Student: The surface this nanobody covers on ester cyclase is mostly loops, with the end of a helix and a little strand.

The target is: MSTANNKRLMKRFVEFINTSSEVLSKELIATEAKFFVPGQKEPLEGPTGYLNIINMMRSGFSDIQWELEDMVAEDNQIAARFTMRGTHDGLFFNVPATFRTIEVKAVNFYKFYNDQIIEEFGQPDLLNLLQQIGALPSMN

The starting binder is: QVQLQESGGGLVQAGGSLRLSCAASGSISSFDQAGWYRQAPGKQREFVAISKDGENYYAGSVKGRFTISRDNAKNTVYLQMNSLEPEDTAVYYCNVRLGGQPYWGQGTQVTVSA

Here is the predicted structure of the unmutated complex.
């Protein structure tokens, strides 16, 4: 697949994650896809696995939105930068709602095969997130 | 769609007790997360108590005085409020979450007189 096509798929993927569309999840995500998230030993799998990642975020931030800032494509891979914005309105990492807003960066790597995502390694700035909601002290 | 109906609010003297109920309507059998929040006049809405995955969480100001519980058969969440203080005066809102989507009740007034 061309890098231009993979970039188009990434824009549709952003629509998927911002809408939690089950239709787009099955269209864009391979059944055997693996999603590696911080703090978990085993990857989440397939369209249901990614929906679970989104739902975990929405359990603490019901209005969360991802803004795609930039991406670099080579071969079957894309490195993408995101900004995540939301309001802490639910329980997240055992931290009860503070109603503070967050603005947090993330860098994720994606692999594609047959017009579908087969892998994601995600690195959201969880330290900054936890500091913004007051779960960690300001360190200095 | 989830519809929530709170009841059990009212006027009570300091040191008294109230029990709030939140009945969910529709086709819900169980919530991912259920809880109570409150908002005093001129203040931001704040967390009071949450029930999630068999664990209960409480704001520091109410811990030991308030108890959240659930009756899954009735799709009802309760808040038992004991040793009420004037600072507990607020509108209390029930909230449930289903697939990360929050649903809010209309609120019930609790007024604690000195």
């Amino acid at each position: 697949m061309s890098t231009a096509n993979n970039k188009r798929l990434m824009k549709r993927f952003v629509e998927f994650i911002n809408t939690s569309s089950e239709v787009l999840s099955k269209e864009l995500i391979a059944t055997e896809a693996k999603f590696f998230v911080p703090g978990q030993k085993e990857p989440l799998e397939g369209p249901t696995g990614y929906l679970n990642i989104i739902n975990m975020m929405r359990s603490g931030f019901s209005d969360i939105q991802w803004e795609l800032e930039d991406m670099v494509a080579e071969d079957n891979q894309i490195a993408a930068r995101f900004t995540m914005r939301g309001t802490h309105d639910g329980l997240f990492f055992n931290v009860p709602a503070t109603f503070r807003t967050i603005e947090v960066k993330a860098v994720n790597f994606y692999k594609f095969y047959n017009d579908q995502i087969i892998e994601e390694f995600g690195q959201p700035d969880l330290l900054n997130l936890l500091q913004q909601i007051g779960a960690l002290p300001s360190m200095n | 769609q989830v519809q929530l109906q709170e009841s059990g609010g009212g006027l009570v003297q300091a040191g008294g007790s109230l029990r709030l109920s939140c009945a969910a309507s529709g086709s819900i059998s169980s919530f991912d997360q259920a809880g109570w929040y409150r908002q005093a006049p001129g203040k931001q809405r704040e967390f009071v108590a949450i029930s999630k995955d068999g664990e209960n969480y409480y704001a520091g100001s109410v811990k030991g005085r308030f108890t959240i519980s659930r009756d899954n058969a009735k799709n009802t969440v309760y808040l038992q409020m004991n040793s009420l203080e004037p600072e507990d005066t607020a509108v209390y809102y029930c909230n449930v979450r289903l697939g990360g989507q929050p649903y809010w009740g209309q609120g019930t007034q609790v007024t604690v007189s000195a």

What holds them together?

Tutor: Every structure and outcome here is a computed prediction, not a measurement. Numbering runs sequentially along each chain. The binder's Arg97, in CDR3, hydrogen-bonds to the backbone of target Arg58, Ser59 and Asp89 and forms a salt bridge with Asp89. Binder Gln33, Lys52 and Tyr57 gather around target Leu91. From the binder's framework, Phe47 meets target Pro96, while Tyr37 and Arg45 meet target Phe99.

Student: Does D32P with K52R and G100N improve binding?

Tutor: No, predicted binding is far worse. Binder Lys52 in CDR2 originally rests against target Leu91, Gly100 in CDR3 grazes target Arg58, Ser59 and Ser62, and Asp32 in CDR1 has no steady contact. The variant has no reliable placement, and no single substitution can be blamed.

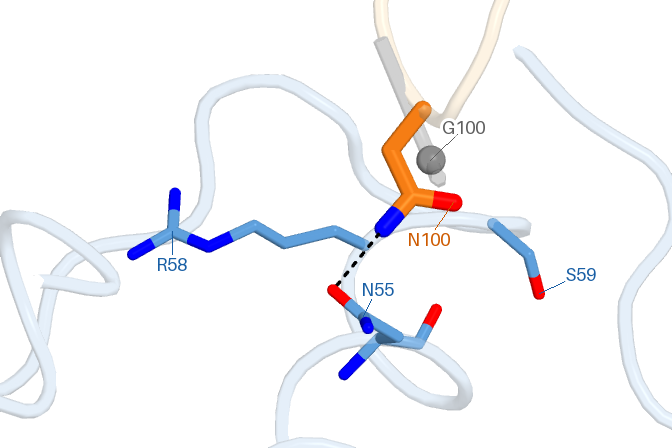
G100N near target Asn55, Arg58 and Ser59, with the old residue gray, the new orange and the target blue. Only one of the repeated predictions is pictured each time, with dashes for its possible hydrogen bonds; the text goes by what most predictions agree on, which may be fewer bonds.

Student: What happens when the starting binder carries I50L, R97K and G100A?

Tutor: Binding probably deteriorates sharply, with no clear bound arrangement. Lysine keeps the charge of binder Arg97 but lacks its branched hydrogen-bonding head, which may matter, though the other substitutions could contribute.

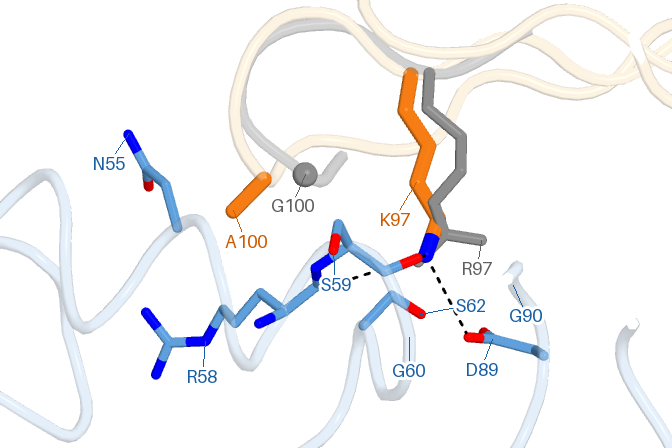
R97K and G100A beside target Arg58, Ser59 and Asp89.

Student: Which way do Y57D and G100A shift affinity?

Tutor: Downward; affinity likely drops steeply. Binder Tyr57 in CDR2 lies against target Leu91 and Asn94, hydrogen-bonding to the latter. A short, charged aspartate would plausibly cover leucine poorly, but the new contacts are uncertain and G100A may share responsibility.

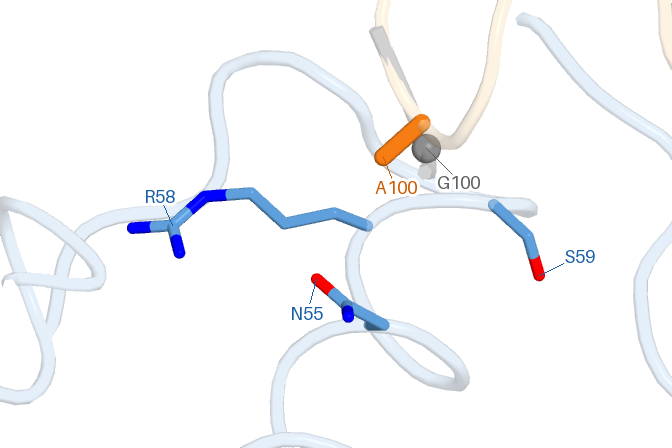
G100A near target Asn55, Arg58 and Ser59.

Student: In what direction, if any, would Q33L and R97D move binding?

Tutor: Far downward, in the prediction, leaving no dependable pose. Leucine's side chain cannot reproduce the hydrogen bond from binder Gln33, in CDR1, to target Leu91's backbone. Aspartate would also bring negative charge toward target Asp89.

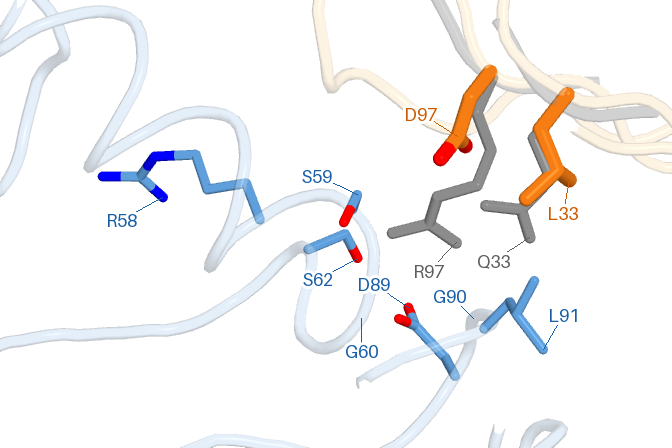
R97D and Q33L laid onto the starting pose, near target Ser59, Asp89 and Leu91.

Student: With G100Y and P102A, would the complex be more or less stable?

Tutor: Much less stable, as modelled, with no settled geometry. Tyrosine may crowd the spot where binder Gly100 skims the target, while alanine may sacrifice the contact between Pro102, also in CDR3, and target Ser62.

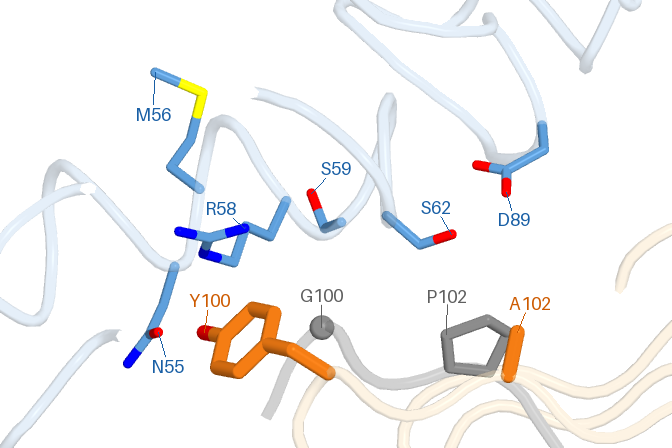
G100Y and P102A beside target Arg58, Ser59 and Ser62.

Student: What's the verdict on I50L alone?

Tutor: Favorable: stronger predicted binding. Binder Ile50 in CDR2 only brushes target Leu91, whereas Leu50 settles against it, and binder Arg97 gains contact with target Gly90. Moving the side chain's branch outward seems to improve the hydrophobic fit. This variant becomes the baseline for further substitutions.

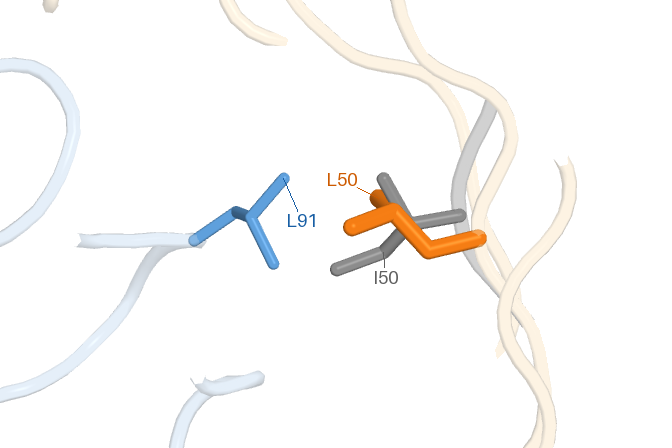
I50L beside target Leu91.

Student: Does L50T with K52I improve binding?

Tutor: No, it is expected to make binding far worse. Both binder positions touch target Leu91 in the baseline, and the variant cannot be placed reliably. Smaller, polar threonine may cover that leucine poorly, and branched isoleucine may fit awkwardly where flexible lysine sits.

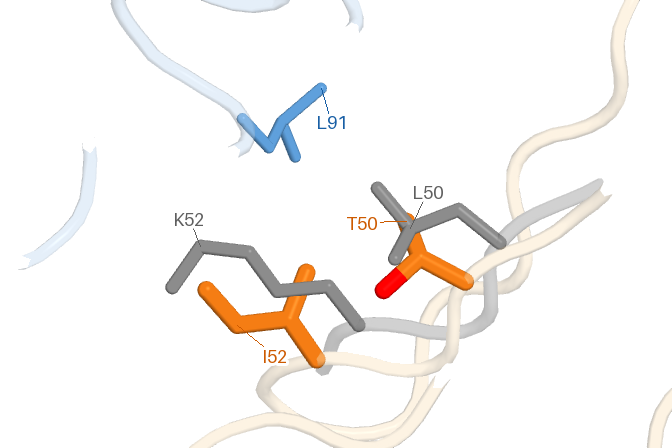
K52I and L50T beside target Leu91.

Student: What happens with A34M, D53G and E55T?

Tutor: Binding probably improves. Binder position 34 in CDR1 and positions 53 and 55 in CDR2 make no steady target contact before or after, so contacts don't explain the gain. Altered loop shape or the removal of two negative charges might help. All three join the baseline.

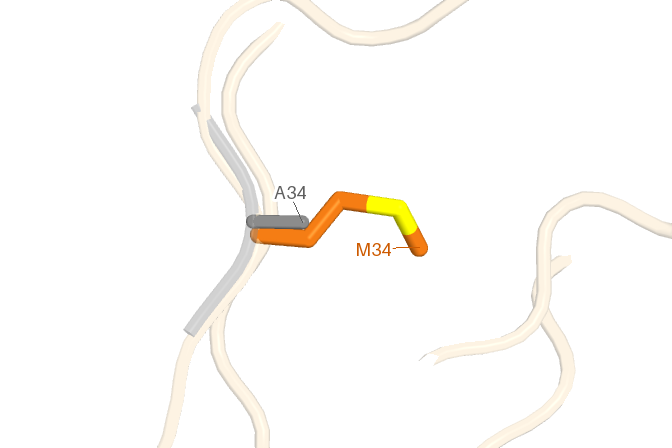
A34M, with no target residue close enough to draw.

Student: Which way does Q33Y shift affinity?

Tutor: Downward; affinity likely falls a long way. Like the baseline's Gln33, tyrosine hydrogen-bonds to the backbone of target Ser59 and Leu91 and leans on Leu91. Binder Lys52 loses target Leu91, while binder Tyr37 gains target Ala97. The ring may disturb its neighbors, but these small shifts don't readily explain so large a drop.

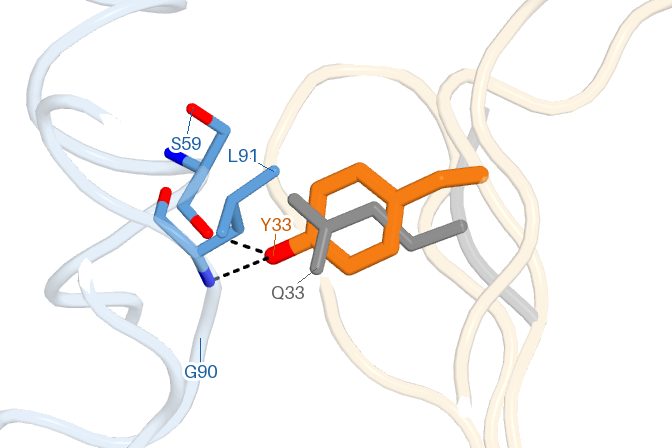
Q33Y beside target Ser59, Gly90 and Leu91.

Student: Where would Q33I and R97I move binding?

Tutor: Sharply downward, by prediction, with no trustworthy pose. Both original binder side chains hydrogen-bond to the target's backbone. Isoleucine can replace neither those bonds nor the salt bridge to target Asp89, which plausibly explains the loss.

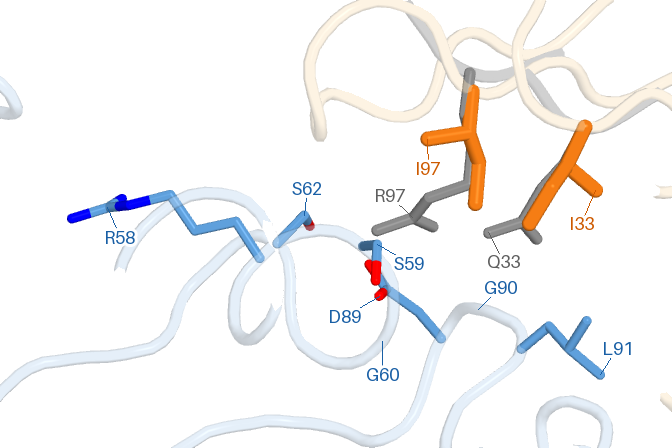
R97I and Q33I laid onto the baseline pose, near target Ser59, Asp89 and Leu91.

Student: Would L50F and R97Y make the complex more or less stable?

Tutor: Far less stable, as computed, and the new contacts are unresolved. Phenylalanine may be too bulky beside target Leu91, and tyrosine lacks the positive charge that pairs with target Asp89.

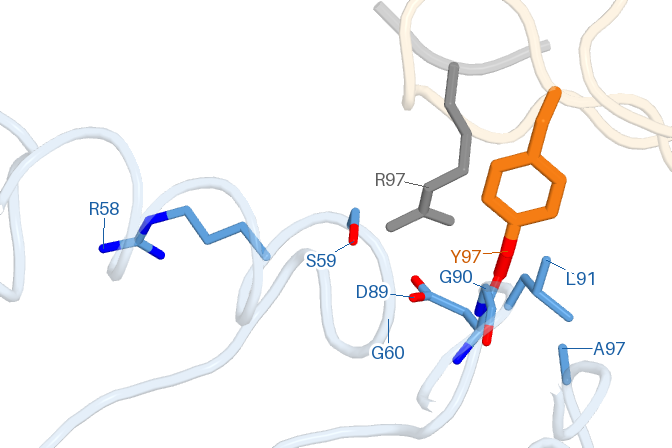
R97Y near target Arg58, Ser59 and Asp89.

Student: What's the verdict on S29F with K52S?

Tutor: Favorable: binding is predicted to strengthen, and both enter the baseline. Binder position 29 in CDR1 has no steady target contact either way. Binder Ser52 only grazes target Leu91, where lysine makes fuller contact, but binder Tyr57 now also reaches target Pro96. A smaller neighbor may let that ring settle, although neither substitution is tested alone.

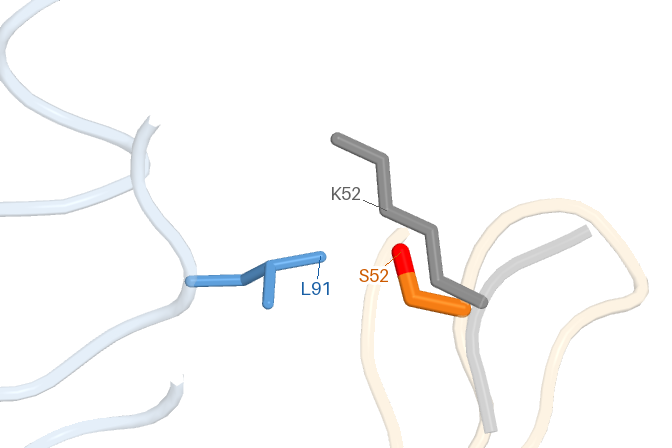
K52S beside target Leu91.

Student: Does combining D32P, L50I and Y57R improve binding?

Tutor: No, modelled binding is far worse, without a convincing pose. L50I reverses an earlier gain, and arginine replaces the binder ring spanning target Leu91, Asn94 and Pro96. Proline might also distort CDR1, despite binder Asp32 having no steady contact.

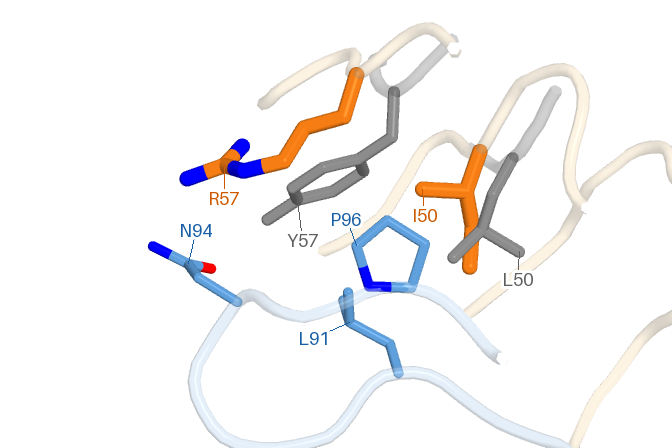
Y57R and L50I beside target Leu91, Asn94 and Pro96.

Student: What happens when the baseline carries G100R?

Tutor: Binding probably deteriorates greatly. The light contacts of binder Gly100 give way to an uncertain placement. Repulsion from target Arg58 is possible, but a need for glycine's small size or flexibility would also fit the variants carrying asparagine, alanine or tyrosine there.

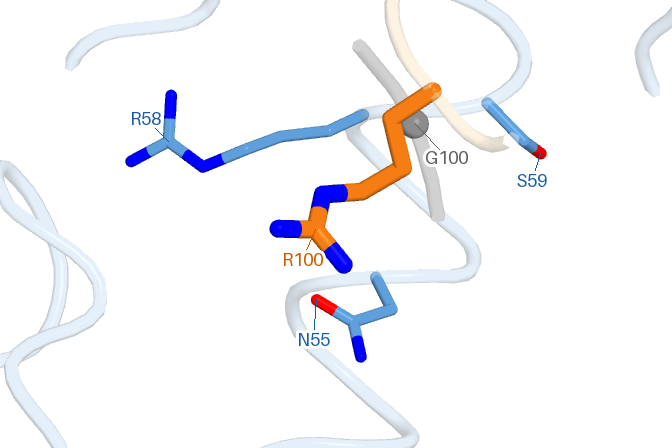
G100R near target Asn55, Arg58 and Ser59.

Student: Which way does R97E shift affinity?

Tutor: Downward; affinity likely plunges, and no reliable pose remains. This isolates binder Arg97. Glutamate's side chain cannot donate arginine's hydrogen bonds to the target backbone, and probably repels target Asp89.

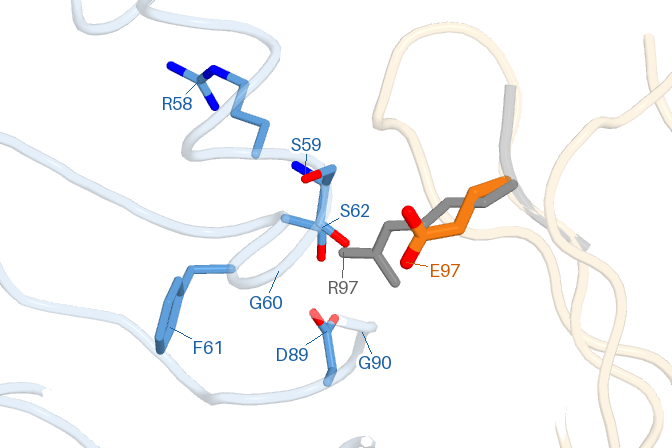
R97E laid onto the baseline pose, near target Arg58, Ser59 and Asp89.

Student: In what direction would Y57R and R97Q move binding?

Tutor: Far downward, as predicted, with the bound arrangement unclear. Glutamine can donate hydrogen bonds but is shorter than arginine and cannot form a salt bridge with target Asp89. Losing the ring of binder Tyr57 may compound that.

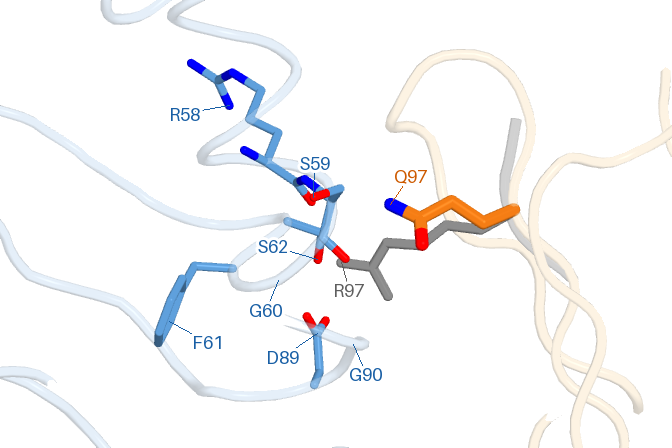
R97Q laid onto the baseline pose, near target Arg58, Ser59 and Asp89.

Student: Which design comes out best overall?

Tutor: The one carrying S29F, A34M, I50L, K52S, D53G and E55T. Its predicted binding is far better than the starting binder's, and its interface is confidently modelled.

Its sequence is: QVQLQESGGGLVQAGGSLRLSCAASGSIFSFDQMGWYRQAPGKQREFVALSSGGTNYYAGSVKGRFTISRDNAKNTVYLQMNSLEPEDTAVYYCNVRLGGQPYWGQGTQVTVSA

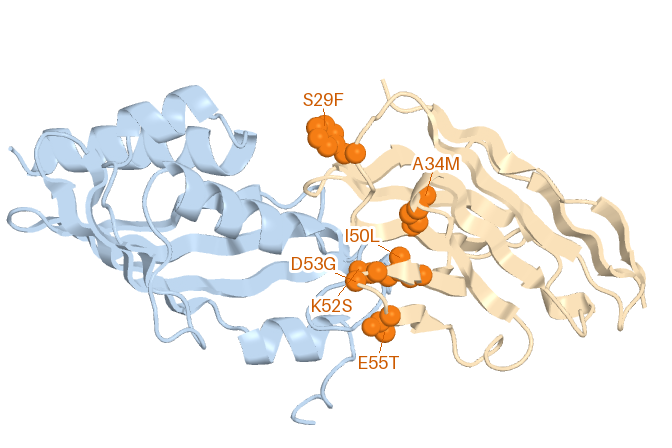
The final complex, with the target pale blue, the binder pale orange and the changed side chains as orange spheres.

Student: What does this target want from a binder?

Tutor: The predictions favor arginine at binder position 97, pairing with target Asp89 and hydrogen-bonding to nearby backbone. Around target Leu91, they favor the binder's hydrogen-bonding Gln33, aliphatic Leu50 and aromatic Tyr57, with room for a small serine at 52. Binder Phe47 covers target Pro96, binder Pro102 meets target Ser62, and binder Tyr37, Arg45 and Trp104 cover target Phe99, though those framework positions are never varied.

The clearest things to avoid in the binder are glutamate at 97, tyrosine at 33 and arginine at 100. Combined substitutions suggest, less directly, avoiding any replacement of its Arg97, Tyr57 or Gly100.